# Side-chain edits in a minibinder against a copper export regulator

A phenylalanine on a loop stood out in an otherwise largely helical site on the target, a copper export regulator from Pseudomonadota. The starting 92-residue minibinder laid its second helix across this residue and the neighbouring leucines, while its first helix faced a basic patch. All structures and binding effects described here, however plausible, were computed and not measured.

Target sequence: MASAAKHSTRDQTLDSSVVDQQATTFSISDLAREFHITPRTIRFYEDQGLLSPMREGRTRVFTRRDRTRLKLALRGKRLGFSLVEISYLIGMYDRARDKNTQLSEFLNGLQQRKEALLQQREDIEAVLQEVCNFEQQCRQLLLARAASESATTVVSSGTGSGVSKTASTAAGKAAKADKAA

Starting binder: GEAVDRLLDREQPLIDEAFAAMDGSGDDPRSRALRQEIRLLQKLVWILSVMILEADEHGDAERYRTFKALYDGAAGLLREAIAELRRVAAAQ

Folding the sequences together gives this model.
Amino acid sequence: MASAAKHSTRDQTLDSSVVDQQATTFSISDLAREFHITPRTIRFYEDQGLLSPMREGRTRVFTRRDRTRLKLALRGKRLGFSLVEISYLIGMYDRARDKNTQLSEFLNGLQQRKEALLQQREDIEAVLQEVCNFEQQCRQLLLARAASESATTVVSSGTGSGVSKTASTAAGKAAKADKAA
Amino acid sequence: GEAVDRLLDREQPLIDEAFAAMDGSGDDPRSRALRQEIRLLQKLVWILSVMILEADEHGDAERYRTFKALYDGAAGLLREAIAELRRVAAAQ
């Protein structure tokens, strides 16, 4: 990988004979290639305060701290956090001058996320209950059909063959089973 | 620092496994519940990773240890949820 062979434009003394992936500085192109993003995206994270590159002339020089922060930000995005949420959480320690204040702000952020996730979980639990009720109703109908088919096979065969049209309604709302009417 | 970077690198396969397990799961109610749990745990693990990074950057060893312990617990729960989702998928 061409970018992996030379990850730092600032590290003029780094010898390629060294066994590691421990480059201490990175160009914007190095980071863009490593993480499969555009330099514009990296500059956006800089503008949000997540990255604080140094300058060597006109060139941005990113540190290993910047690389770690970028990695963390991109992971947060993949997990569905907004850029506002990512920026808030990663910058929270710098805004908290008291260690107790930082912990309180962390807990507030968790509380907000917990409340959102609890709401989502409640919605899922409601759907789960509906599905369980429907599943139970379907089992009872299958048991009733099996009993009916042992005793009244002719009736079942005769009535079931001609109602493909009504089957589509039952397929959509089987629990309501009101299609024979 | 370097310790946080190694933590994040070890975490990558766990995140990838979570997505793979969720992508391979069905639409039954159990699978849907497990996917929601996995999403919650992924987010919790990520938030704890942020707190570990911040503690490390500020040299706060006590908070680092506290958040690292919580992280390890959450990651363990995440691994368990992934394994359960895979078992449900295999039984389908």

Step 1. Binder methionine 51 was changed to phenylalanine, and alanine 74 to glutamate. Met51, on helix 2, had rested against target Met92 and Phe106; Ala74, on helix 3, had no steady partner. The variant was superior by the score and became the working design. Phe51 met target Leu103, and Glu74 formed a salt bridge with target Lys114. Either the nonpolar ring or the new charge pair could have supplied the gain.

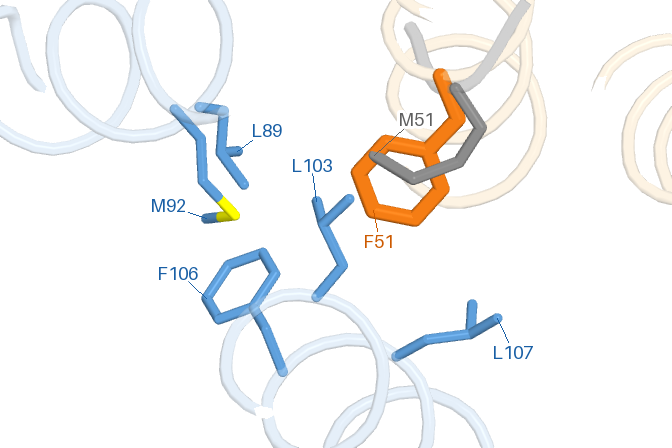
Methionine 51 to phenylalanine, with the old side chain gray, the new one orange, and target residues including Met92, Leu103 and Phe106 blue. In every panel, a dashed line is a polar contact in that particular model; the text counts only contacts that most of the models share.

Step 2. On helix 2, lysine 43 went to tryptophan and leucine 53 to lysine. Lys43 had lain against target Phe81, and Leu53 against target Thr68 and Leu72. The result was far inferior by the score and was discarded. The binder could not be placed reliably, so its new contacts were unknown. Crowding at Phe81 and a charge pressed against nonpolar Leu72 were both possible causes.

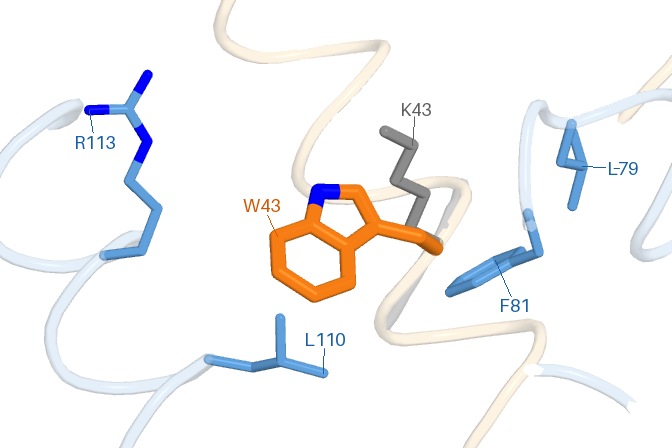
Lysine 43 to tryptophan, overlaid on the earlier design's pose, with target Leu79, Phe81, Leu110 and Arg113.

Step 3. The edits were aspartate 9 to threonine and glutamate 11 to histidine, on helix 1. These acids had paired with target Lys71 and Arg75, respectively. The modelled interaction stayed about the same, and neither edit was kept. Both replacements only grazed the target, but binder Gln12 and Ile15 settled against Arg75, perhaps offsetting the lost salt bridges.

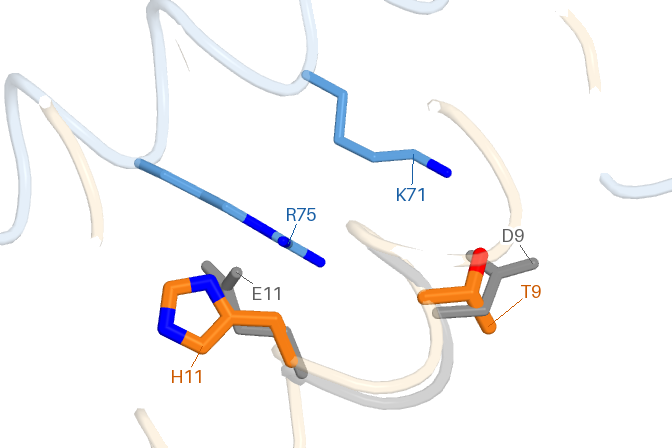
Aspartate 9 to threonine and glutamate 11 to histidine, with target Lys71 and Arg75.

Step 4. Early in helix 1, valine 4 was changed to isoleucine and aspartate 5 to glutamate. Val4 had brushed target Thr68, while Asp5 had hydrogen-bonded to it and paired with target Arg64 and Lys71. The variant was about level by the score and was not adopted. Ile4 found no lasting contact. Glu5 lost Lys71 but held Arg64 and Thr68, suggesting that either acid could serve.

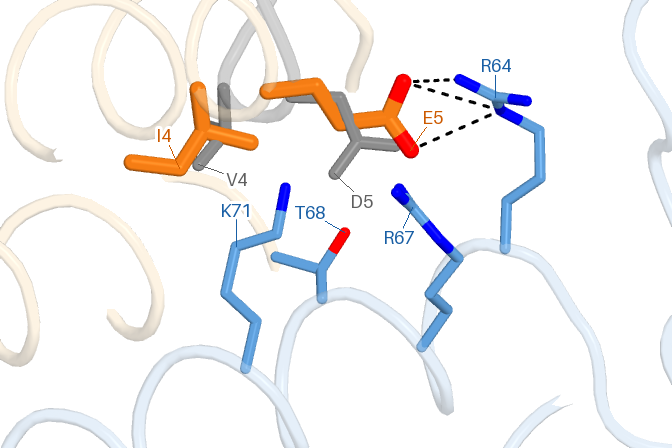
Aspartate 5 to glutamate and valine 4 to isoleucine, with target Arg64, Thr68 and Lys71.

Step 5. The sole edit was glutamine 42 to methionine, at a helix 2 position touching target Leu79. The modelled interaction was essentially unchanged, so the working design stood. Met42 touched the same leucine, and binder Gln36 and Leu41 gained contacts with target Leu117 and Lys114, respectively. Glutamine's methylene groups probably already provided the useful packing.

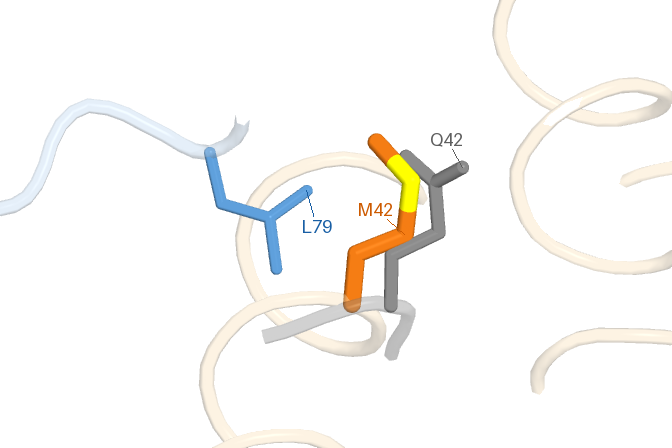
Glutamine 42 to methionine, beside target Leu79.

Step 6. Glutamate 2 was changed to histidine at the start of helix 1, where it had no steady target contact. The score scarcely distinguished the two designs, and the edit was dropped. His2 also lacked a partner, the likely reason it mattered little. Binder Asp5 lost its salt bridge to target Lys71 without evident cost.

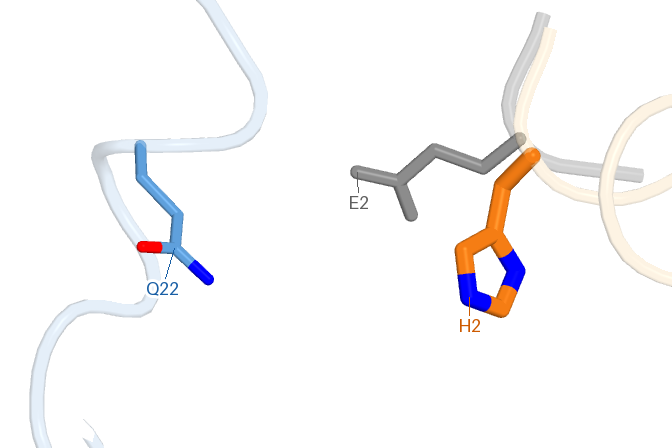
Glutamate 2 to histidine, with target Gln22.

Step 7. Phenylalanine 19 went to aspartate on helix 1, and leucine 40 to aspartate on helix 2. Phe19 had covered target Arg78 and Leu79, and Leu40 had met target Leu117. The modelled interaction got weaker, and both edits were rejected. Asp19 paired with Arg78 but left Leu79, while Asp40 held no steady contact. The added salt bridge apparently could not make up for the lost nonpolar packing.

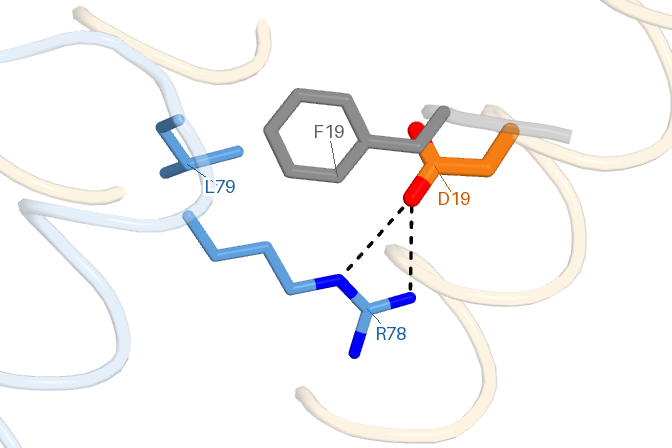
Phenylalanine 19 to aspartate, with target Arg78 and Leu79.

Step 8. Binder leucine 53 was changed to tryptophan where it had touched target Thr68 and Leu72. This single edit proved superior by the score and entered the working design. Trp53 kept both partners and also reached target Arg65 and Arg69. Its broad, uncharged ring probably covered more of that target helix, outweighing the loss of binder Asp5's bonds to target Thr68 and Lys71.

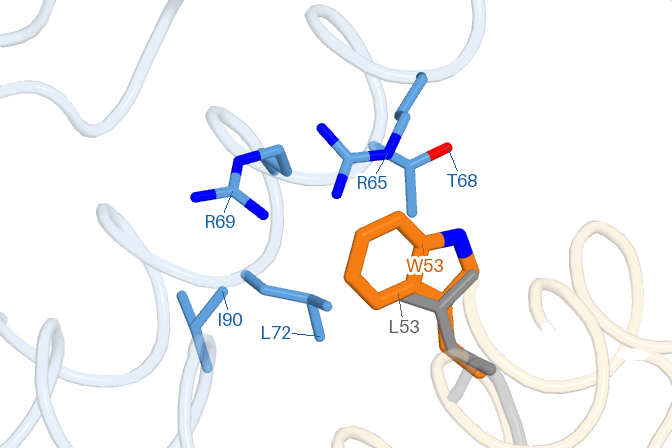
Leucine 53 to tryptophan, with target Arg65, Thr68, Arg69 and Leu72.

Step 9. Helix 2 received two edits, lysine 43 to valine and glutamate 54 to methionine. Lys43 had contacted target Phe81; Glu54 had touched target Ile90 and Tyr93 and hydrogen-bonded to the latter's backbone. The pair was inferior by the score and was set aside. Both new residues kept their packing partners, but the hydrogen bond disappeared, as did binder Trp46's packing against target Leu72. The missing bond or looser packing around the shorter valine may have been responsible.

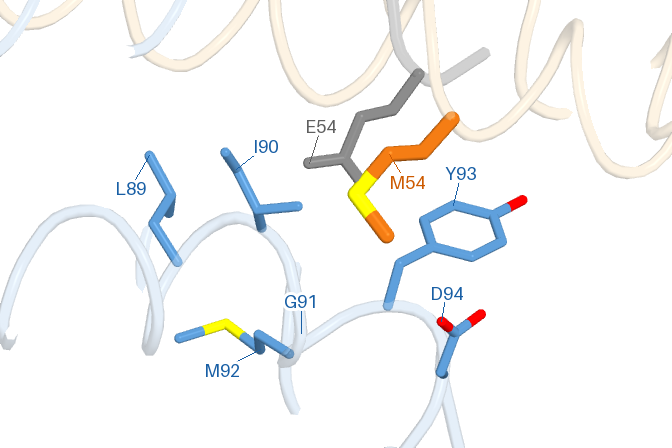
Glutamate 54 to methionine, with target residues including Ile90 and Tyr93.

Step 10. Phenylalanine 51 was changed to leucine, and phenylalanine 67 to tryptophan on helix 3. In the working design, Phe51 had touched target Leu89, Met92, Leu103 and Phe106, and Phe67 had touched target Leu107. The modelled interaction held roughly steady, and both phenylalanines stayed. Leu51 retained only Leu103, while Trp67 remained on Leu107. Other hydrophobic residues seemed tolerable here, although opposing effects could have cancelled.

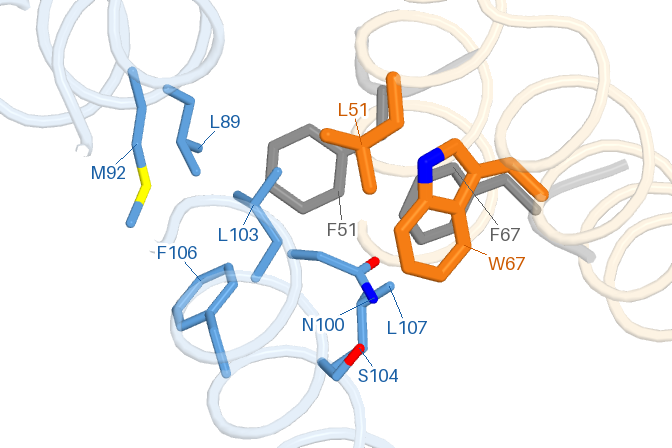
Phenylalanine 51 to leucine and phenylalanine 67 to tryptophan, with target Leu89, Met92, Leu103, Phe106 and Leu107.

Step 11. The binder's valine 50 went to tyrosine and its glutamate 74 to glutamine. Val50 had sat against target Leu72 and Ile90, and Glu74 had paired with target Lys114. The modelled interaction weakened, so neither edit was retained. Tyr50 added target Leu89 and a hydrogen bond to the Ile90 backbone, while Gln74 held Lys114 by a hydrogen bond only. Binder His58 and Asp60 lost their bonds to target Asp94 and Tyr93. Tyrosine's bulk may have disturbed that region, but the lost charge pair could also have counted.

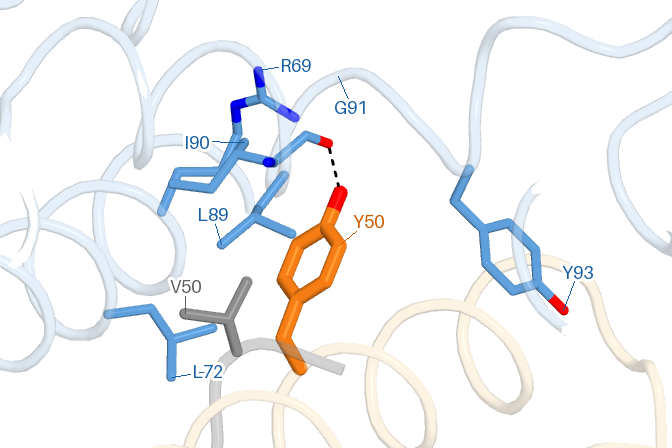
Valine 50 to tyrosine, with target Leu72, Leu89, Ile90 and Tyr93.

Step 12. On helix 2, glutamate 37 was changed to aspartate and isoleucine 47 to lysine. Glu37 had paired with target Arg121, and Ile47 had rested on target Phe81 and Phe106. The modelled interaction got stronger, and both edits joined the working design. The binder shifted, with Asp37 now pairing with target Arg113 and binder Ala33 reaching target Gln120. Lys47 lay along target Phe81 and Leu89 and bonded to both the side chain and backbone of target Glu105. Lysine plausibly suited this spot by combining a nonpolar stem with a charged tip.

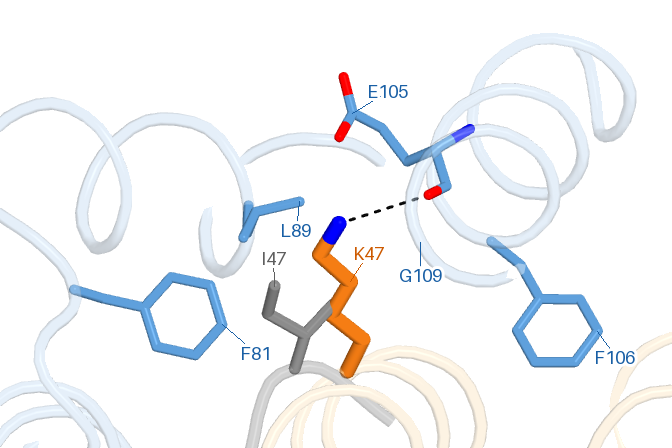
Isoleucine 47 to lysine, with target Phe81, Leu89, Glu105 and Phe106.

Step 13. The binder edits were phenylalanine 19 to tyrosine and phenylalanine 51 to histidine. Phe19 had contacted target Arg78 and Leu79; Phe51 had contacted target Leu89, Met92, Gln102 and Glu105. Inferior by the score, the variant was dropped. Tyr19 kept its partners and added a hydrogen bond to the Arg78 backbone, whereas His51 retained only Gln102, to which it hydrogen-bonded. Reduced hydrophobic packing at position 51 seemed the likelier cause, though the edits were not separated.

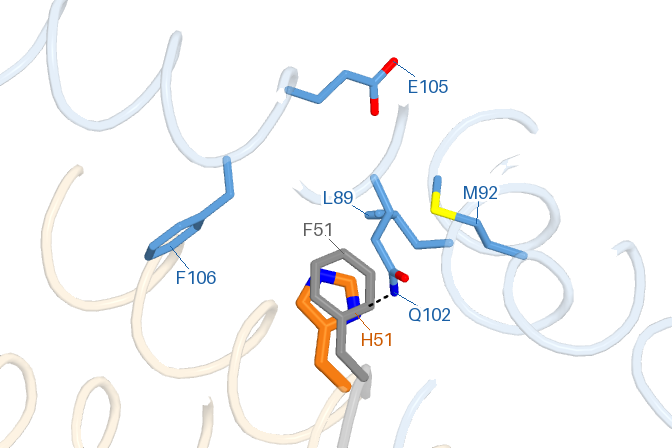
Phenylalanine 51 to histidine, with target Leu89, Met92, Gln102 and Glu105.

Step 14. Binder lysine 47 was changed to valine; it had engaged target Phe81, Leu89 and Glu105. The modelled interaction became weaker, and lysine stayed. Val47 touched target Phe81 and Leu110 in a shifted pose, and binder Ala33 and Gln36 lost target Gln120. This lone edit supported a role for Lys47 itself, probably because valine, like the earlier isoleucine, could not pair with Glu105.

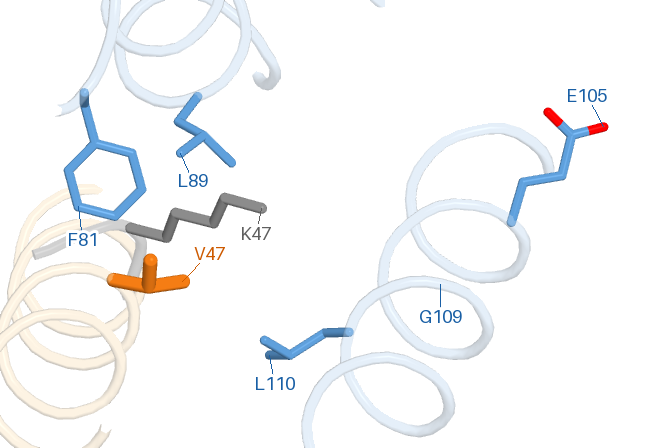
Lysine 47 to valine, with target Phe81, Leu89, Glu105 and Leu110.

Step 15. Glutamate 74 to glutamine was tried alone. By then, binder Glu74 rested on target Phe106 and no longer paired with target Lys114. The variant was comparable by the score and was not carried forward. Gln74 made the same contact, suggesting that the charge was dispensable in this pose. That left its role in the earlier pose of step 11 unsettled.

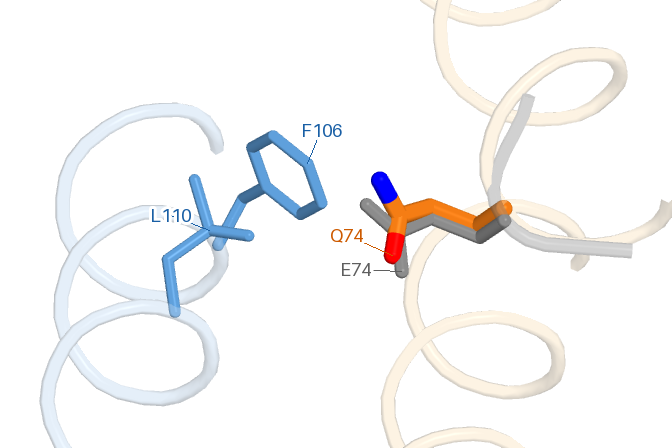
Glutamate 74 to glutamine, with target Phe106 and Leu110.

Step 16. Leucine 48 went to isoleucine on helix 2, and phenylalanine 67 to glutamate on helix 3. Leu48 had touched target Phe106, and Phe67 had lain against target Lys99, Gln102 and Leu103. The modelled interaction got much weaker, and the working design was retained. Neither replacement held a steady contact, and binder Leu44 lost target Leu110. Exchanging a packed ring for a charge was probably costly, although the branching of Ile48 may have contributed.

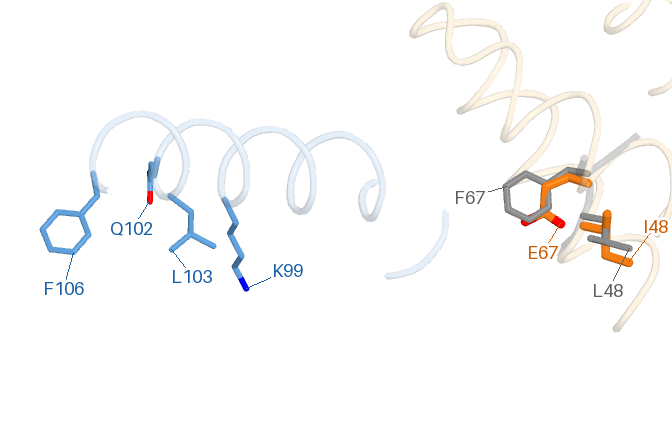
Phenylalanine 67 to glutamate and leucine 48 to isoleucine, with target Lys99, Gln102, Leu103 and Phe106.

Step 17. Binder aspartate 37 was changed to glutamate, and arginine 63 to isoleucine. Asp37 had paired with target Arg113. Arg63, on helix 3, had touched target Tyr93 and Lys99 and hydrogen-bonded to target Gln102 and the Arg97 backbone. The outcome was inferior by the score, and the edits were discarded. The pose moved, leaving Glu37 without a steady partner and Ile63 against target Leu103. Either set of lost polar contacts might have helped hold the binder in register.

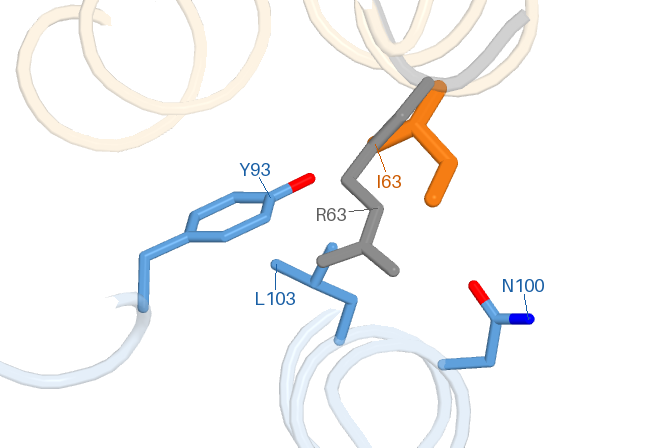
Arginine 63 to isoleucine, with the old binder overlaid on the new pose, beside target Tyr93, Asn100 and Leu103.

Step 18. Glutamine 36 was changed to serine on helix 2, where it had hydrogen-bonded to target Gln120. The modelled interaction hardly changed, and the edit was not kept. The shorter Ser36 only skimmed target Ala116 and Gln120, implying that this hydrogen bond contributed little by itself.

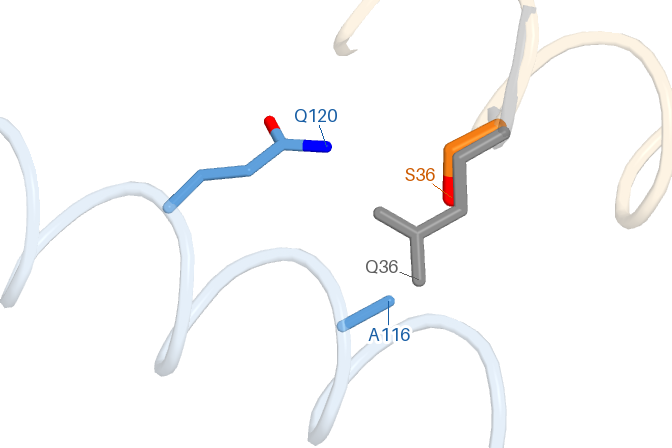
Glutamine 36 to serine, with target Ala116 and Gln120.

The best design was the one reached in step 12, carrying Asp37, Lys47, Phe51, Trp53 and Glu74. It was far superior to the start by the score, and its interface was predicted with confidence.

Final binder: GEAVDRLLDREQPLIDEAFAAMDGSGDDPRSRALRQDIRLLQKLVWKLSVFIWEADEHGDAERYRTFKALYDGEAGLLREAIAELRRVAAAQ

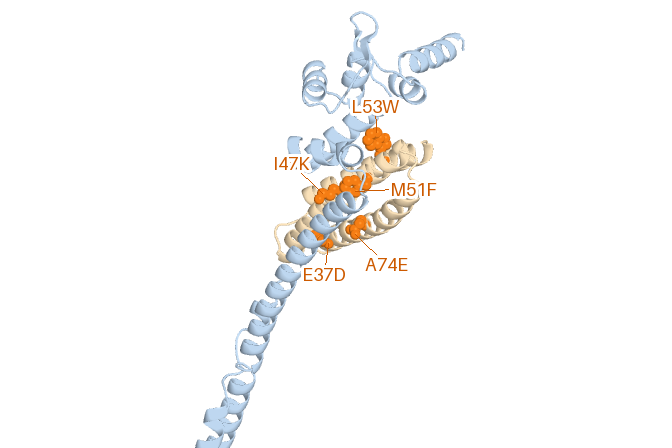
The final complex, with the target pale blue, the binder pale orange, and side chains that differ from the start as orange spheres.

Overall, the predictions favored a largely hydrophobic face on binder helix 2. At its centre, the unedited Trp46 sat among target Leu72, Leu79, Phe81, Ile86 and Leu89. Single edits supported a broad aromatic ring at binder position 53 and, at 47, a lysine able to reach target Glu105. Paired edits suggested, less firmly, nonpolar side chains at binder positions 19, 40, 48, 51 and 67 and a compact one at 50, along with retention of Asp37, Lys43, Glu54 and Arg63. Binder positions 2, 4, 5, 9, 11, 36 and 42 tolerated the replacements tried, as did 74 in the final pose.

The predictions disfavored variants that put acids in place of packed nonpolar residues, histidine at 51, or tryptophan at 43 together with lysine at 53. They favored a charged side chain where it could reach an opposite charge while preserving the packing beneath it.